The starting design was a 77-residue minibinder that lay with one strand paired along a strand of its target, a YcaO-like family protein from Escherichia coli.

Starting design: MEKRKYRLRNKKTGEVIMTVIFEYDNGDWTVRSKDPNGKRKPTMFVFDSTLEEAKEMFLDSLFLFGLDKDDYELEEV

Target: MNDAIEGSLCEFMERQSLLLYWLQGKANTEISSEIVTGINHIDEILLALRSEGDIRIFDITLPGAPGHAVLTLYGTKNKISRIKYSTGLSYANSLKKALCKSVVELWQSYICLHNFLIGGYTDDDIIDSYQRHFMSCNKYESFTDLCENTVLLSDDVKLTLEENITSDTNLLNYLQQISDNIFVYYARERVSNSLVWYTKIVSPDFFLHMNNSGAININNKIYHTGDGIKVRESKMVPFP

All structures and outcomes here were computed, and none was checked by experiment.

The binder's fourth strand made backbone hydrogen bonds from Thr43, Phe45 and Phe47 to target Ile182, Val184 and Tyr186. Just before that strand, binder Pro42 sat against target Leu172, Gln176 and Ile182. The binder's first helix supplied a second surface, running from Glu53, beside target Arg188, to Phe63, Leu64 and Phe65, near target Ile5 and Leu172. Each candidate was made by editing the parent, meaning the best binder design up to that point.

The first candidate carried Glu53Tyr. The glutamate had formed a salt bridge with target Arg188 and rested against Trp197. The predicted outcome for engagement of the target was a large loss. The edited binder could not be placed reliably, so there were no new contacts to read. Removal of the charge pair was a plausible cause, as was the bulk of the ring.

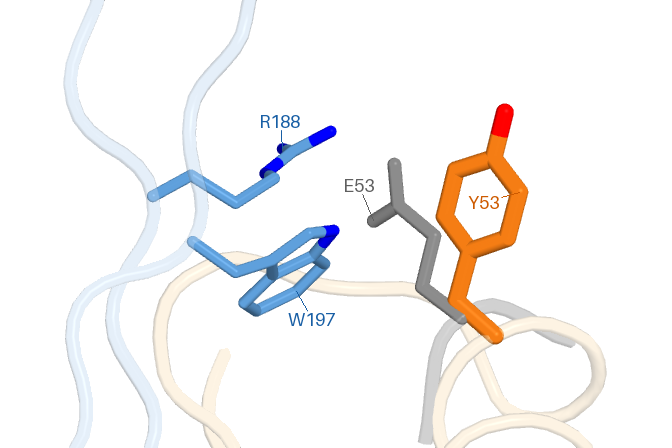
Glu53Tyr beside target Arg188 and Trp197, with the old side chain in gray, the new one in orange and target residues in blue. These views use one predicted model apiece and draw its polar contacts as dashes; the text follows the consensus of the predictions, so the two can differ.

Lys39Tyr changed a loop residue that had only grazed target Gln176. Modeling suggested that, upon this edit, the binder lost much of its affinity. The tyrosine found no lasting partner, while binder Pro42 lost contact with target Ile182 and binder Phe65 with target Leu172. The edit may have shifted the loop and disturbed the packing nearby.

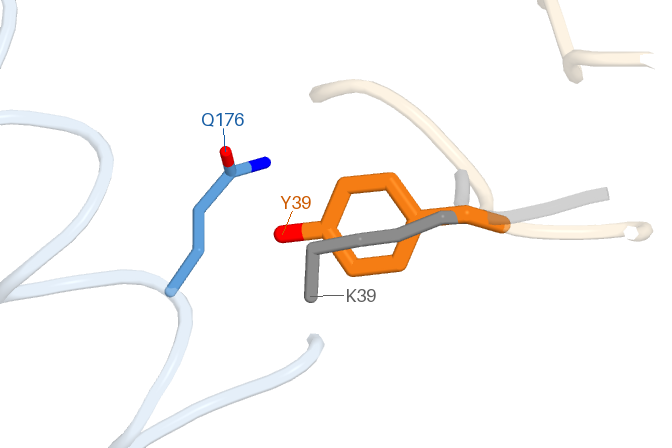
Lys39Tyr, shown with target Gln176.

Thr43Tyr replaced a strand residue that bonded through its backbone to target Ile182 and Val184 and leaned on Phe183. Per the model, the edit probably impaired recognition of the target. Tyrosine kept those contacts, but neighboring Pro42 no longer touched target Gln176, which hinted that a large ring fitted poorly at the start of the strand.

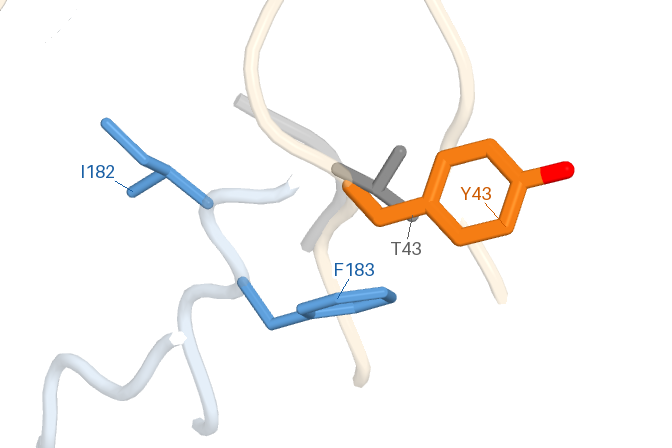
Thr43Tyr, shown with target Ile182 and Phe183.

Phe47His/Phe63Met exchanged two phenylalanines. The first had lain against target Tyr185 and Ala187, the second against target Asn2, Ile5, Glu6 and Asp168. The computed outcome for engagement was essentially no change, and the parent stayed. His47 kept the same partners and Met63 gave up only Asp168, so neither site appeared to require phenylalanine.

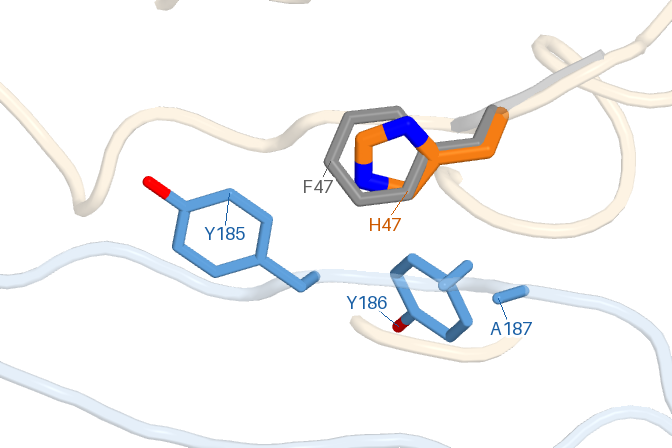
Phe47His, shown with target Tyr185, Tyr186 and Ala187.

Pro42Ser altered the loop residue nestled among target Leu172, Gln176 and Ile182. Modeling suggested a steep drop in affinity, and no dependable bound arrangement emerged. Serine has neither proline's nonpolar ring nor its restraint on the backbone, and either might have been needed to seat the adjoining strand.

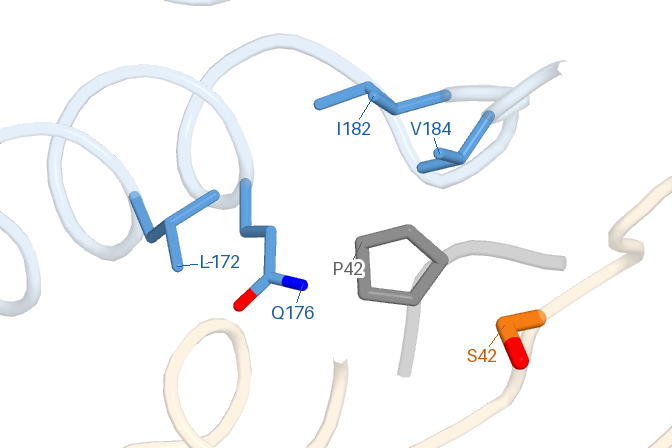
Pro42Ser, shown with target Leu172, Gln176, Ile182 and Val184.

Next came Arg40Lys/Phe63His. The backbone of Arg40 had hydrogen-bonded to target Gln176, and Phe63 had covered the patch around target Asn2, Ile5 and Glu6. Per the model, the pair probably enhanced recognition, and this candidate became the parent. Lys40 kept the Gln176 bond and added one to the backbone of target Asp180. His63 hydrogen-bonded to target Asn2 while touching both it and Ile5. A polar ring may have suited this largely polar patch, although the two edits were not tested apart.

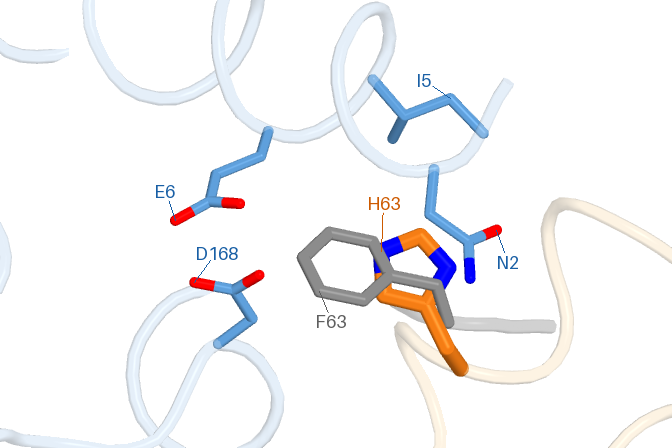
Phe63His, shown with target Asn2, Ile5, Glu6 and Asp168.

Val46Met/His63Gln changed a strand valine that touched target Tyr186 and Trp197, along with the histidine bonded to target Asn2. The predicted outcome for engagement was a loss. Gln63 kept the histidine's contacts and added a bond to the Asn2 backbone, but Met46 reached only Tyr186, and binder Glu53 also came away from target Trp197. Poorer packing around that tryptophan may have outweighed the extra hydrogen bond.

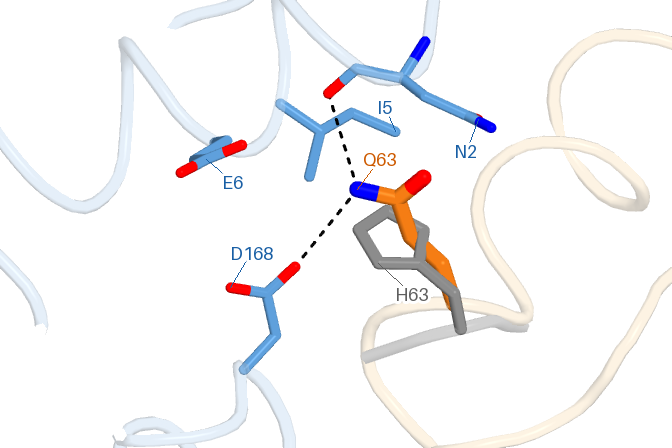
His63Gln, shown with target Asn2, Ile5, Glu6 and Asp168.

Met44Phe/Phe45Val edited the middle of the pairing strand. In the parent, Met44 touched target Tyr186, and Phe45 lay over target Phe183 and Tyr185. Modeling suggested that the binder gained affinity, and both edits were carried forward. Phe44 met target Val184, while Val45 kept the backbone bonds and the Tyr185 contact but let go of Phe183. Binder Glu53 and His63 also parted from target Trp197 and Ile5, respectively, so the contacts alone did not explain the gain. Valine's preference for strand geometry may have contributed.

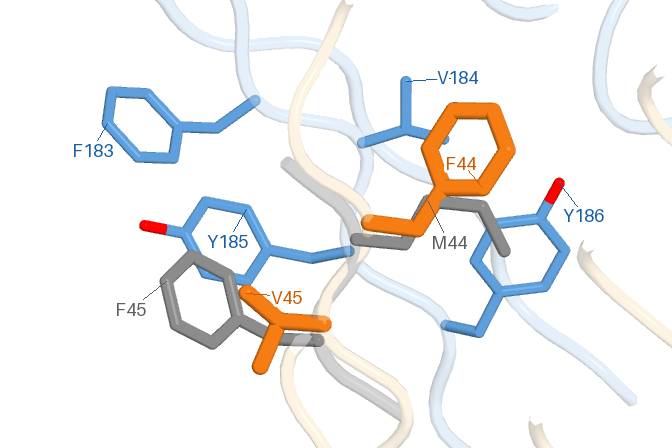
Met44Phe/Phe45Val, shown with target Phe183, Val184, Tyr185 and Tyr186.

Thr43Phe/Val45Leu replaced two strand residues that rested on target Phe183 and Tyr185, respectively. Per the model, this probably impaired recognition severely. Both new residues kept the old partners and backbone bonds. Binder Glu53 regained target Trp197, and binder Lys40 lost its bond to target Asp180. These shifts seemed small for such a drop. Threonine and valine both branch at the beta carbon, which favors an extended backbone, so replacing both could have weakened the strand.

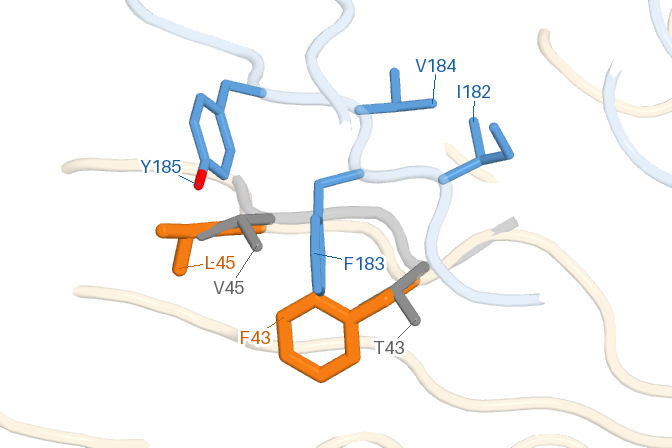
Thr43Phe/Val45Leu, shown with target Ile182, Phe183, Val184 and Tyr185.

Met57Val shortened a helix residue that reached target Met1, Tyr186 and Trp197. The computed outcome for engagement was an improvement, and the candidate became the parent. Val57 still touched Met1 and Tyr186 but not Trp197, and the bond from binder Lys40 to target Asp180 disappeared. The gain belonged to this single edit, though the contacts did not account for it. A compact side chain perhaps let the helix settle more comfortably against the target.

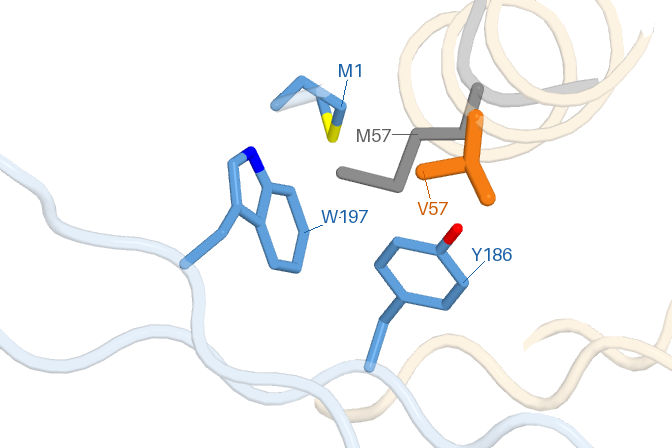
Met57Val, shown with target Met1, Tyr186 and Trp197.

Pro42Tyr/Phe44Ser exchanged the proline beside target Leu172, Gln176 and Ile182, and the phenylalanine that now lay on target Val184 and Tyr186. Modeling suggested that the binder lost a great deal of affinity. Ser44 kept both partners, but Tyr42 left the proline's site to touch target Val184 and hydrogen-bond to Tyr186. Binder Lys40 lost the bonds it made in the parent to target Gln176 and Asn181, consistent with a displaced loop.

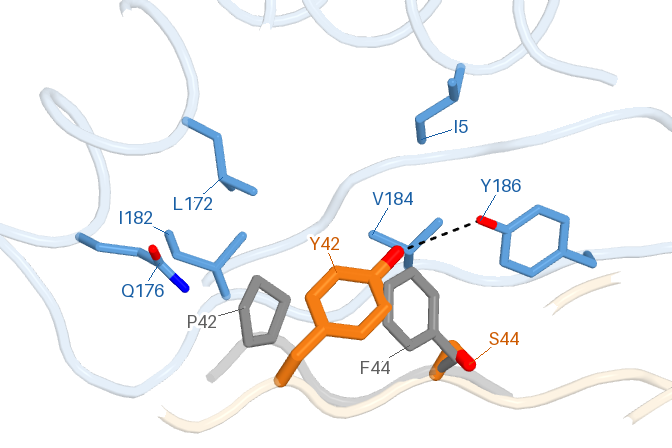
Pro42Tyr/Phe44Ser, shown with target Ile5, Leu172, Gln176, Ile182, Val184 and Tyr186.

Pro42Ile/Phe47Asp changed the same proline together with the ring lying on target Tyr185 and Ala187. Per the model, recognition probably suffered. Ile42 held all the proline's partners and added target Val184, yet binder Lys40 again lost both bonds. Asp47 kept its backbone pairing and Ala187 but lost Tyr185. Either the altered loop or a charge on a nonpolar surface could have been responsible.

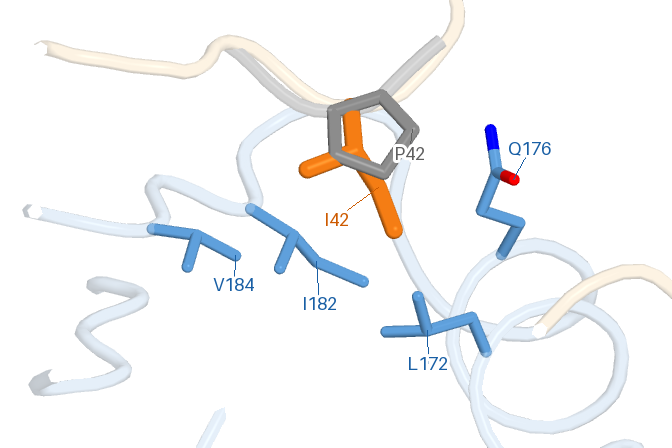
Pro42Ile, shown with target Leu172, Gln176, Ile182 and Val184.

Pro42Met/Val45Trp replaced that proline and the valine resting on target Tyr185. The predicted outcome for engagement was a heavy loss. Met42 traded target Gln176 for Val184, Trp45 found no partner beyond those of valine, and both bonds from binder Lys40 were absent once more. This again suggested that proline shaped the loop, although the bulky tryptophan may have shared the blame.

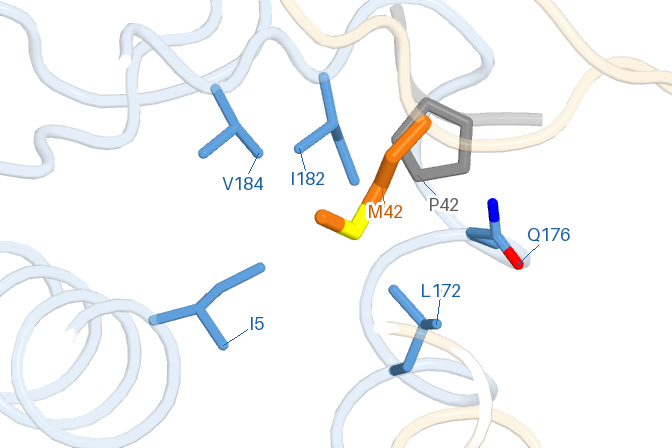
Pro42Met, shown with target Ile5, Leu172, Gln176, Ile182 and Val184.

Asn37Asp/Asp60Glu combined a loop position that had no persistent target contact with a helix position touching target Met1. Modeling suggested that the binder retained about the same affinity, and the parent was kept. Asp37 remained unengaged, Glu60 still met Met1, and binder Lys40 picked up a contact with target Asp180. The extra length at position 60 apparently offered little.

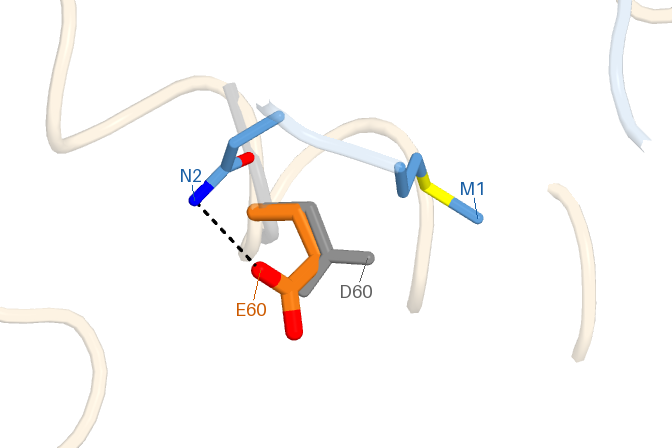
Asp60Glu, shown with target Met1 and Asn2.

Phe47Leu/Phe65His swapped one ring on target Tyr185 and Ala187 and another on target Leu172. Per the model, the edits probably left recognition intact, and they were not carried forward. Leu47 kept only its backbone bond to target Tyr186, His65 merely brushed target Thr169, Leu172 and Gln176, and binder Lys40 gained contact with target Asp180. The packing of these two rings seemed largely dispensable.

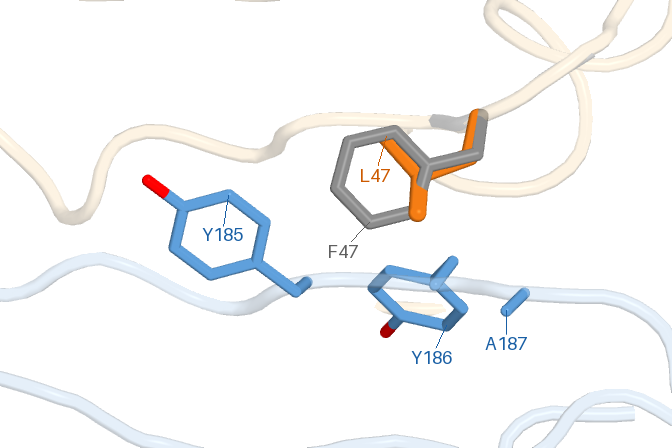
Phe47Leu, shown with target Tyr185, Tyr186 and Ala187.

Lys40Trp/His63Leu changed the lysine bonded to target Gln176 and Asn181, and the histidine that in this parent touched target Asn2 and hydrogen-bonded to Glu6. The computed outcome for engagement was a loss. Trp40 kept only the backbone bond to Gln176, Leu63 only the contact with Asn2, and binder Val57 came off target Met1. The missing side-chain hydrogen bonds were a likely cause, though the share of each edit was unknown.

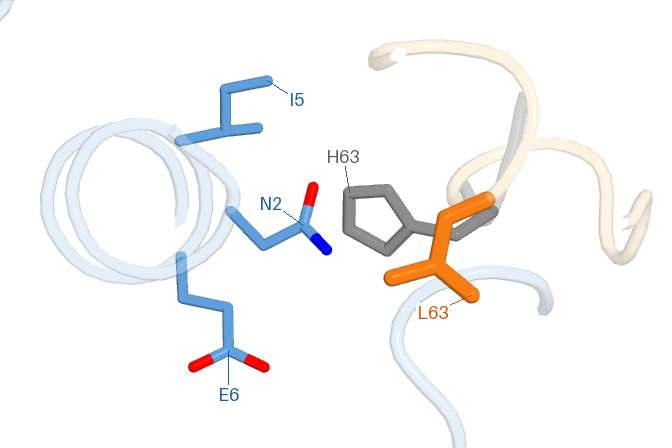
His63Leu, shown with target Asn2, Ile5 and Glu6.

Asn26Asp altered a loop residue with no regular partner on the target. Modeling suggested that affinity stayed much as it was, and the parent stood. Asp26 was equally unengaged, so the added charge presumably lay too far away to matter.

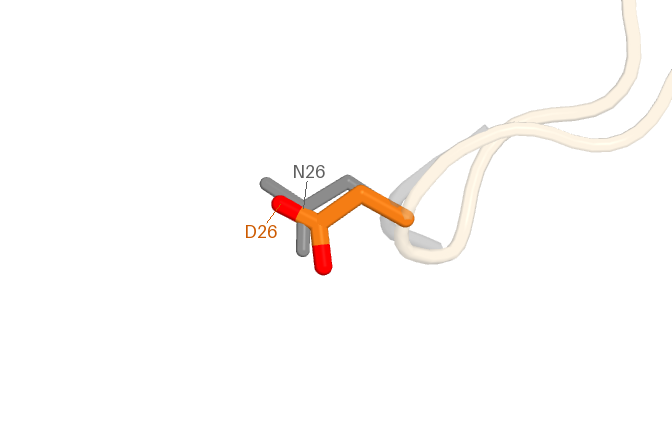
Asn26Asp, with no target residue near enough to be drawn.

Phe47Met/Phe65Tyr returned to the ring on target Tyr185 and Ala187 and the ring on target Leu172. Per the model, recognition was probably about unchanged, and the edits were not adopted. Met47 kept the backbone bond and moved its packing to target Tyr186, while Tyr65 stayed on Leu172. Both positions again appeared tolerant of uncharged replacements.

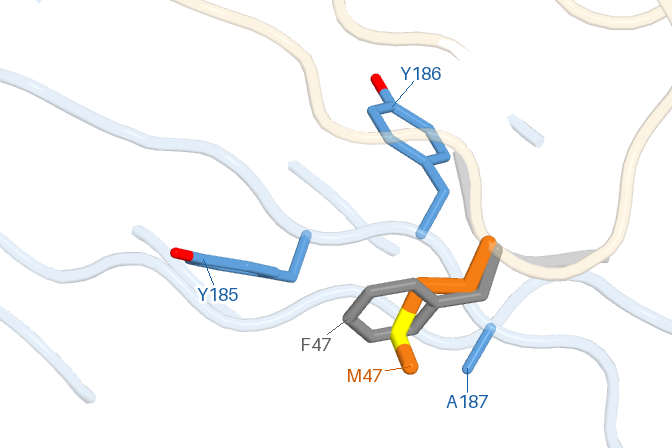
Phe47Met, shown with target Tyr185, Tyr186 and Ala187.

The best design overall carried Arg40Lys/Met44Phe/Phe45Val/Met57Val/Phe63His. It was predicted to engage the target far better than the starting design, and its interface was modeled with confidence.

Final design: MEKRKYRLRNKKTGEVIMTVIFEYDNGDWTVRSKDPNGKKKPTFVVFDSTLEEAKEVFLDSLHLFGLDKDDYELEEV

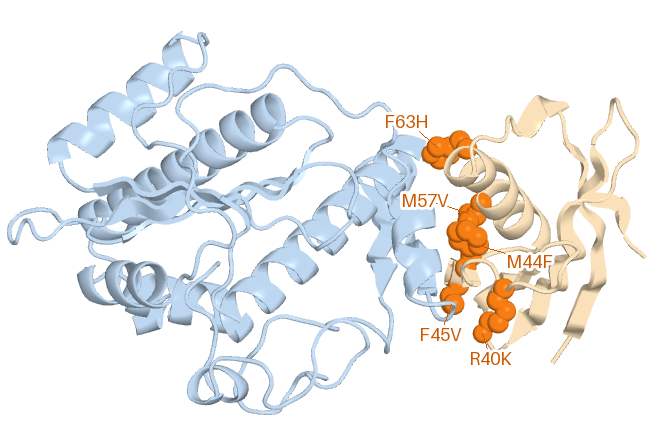
The whole final complex, with the target in pale blue, the binder in pale orange and the side chains that differ from the start as orange spheres.

Taken together, the predictions favored a binder strand, positions 43 to 47, paired with the backbone of target Ile182, Val184 and Tyr186. The preferred strand had beta-branched residues at 43, 45 and 46, with Phe44, which arrived together with Val45, lying on target Val184 and Tyr186. Ahead of it, they favored Pro42 against target Leu172, Gln176 and Ile182, and Lys40 bonded to target Gln176 and Asn181. On the binder helix, they favored glutamate at 53 opposite target Arg188, a compact valine at 57 and histidine at 63 beside target Asn2 and Glu6. Binder Leu64 touched target Ile5 and Leu172 but was never varied, and positions 47 and 65 accepted several uncharged side chains.

The predictions went against every candidate that replaced Pro42 or put an aromatic ring at 43, and against tyrosine at 39 or 53. On the weaker evidence of paired edits, they also argued for avoiding leucine or tryptophan at 45, methionine at 46, aspartate at 47, and hydrophobic replacements for the hydrogen-bonding side chains at 40 and 63.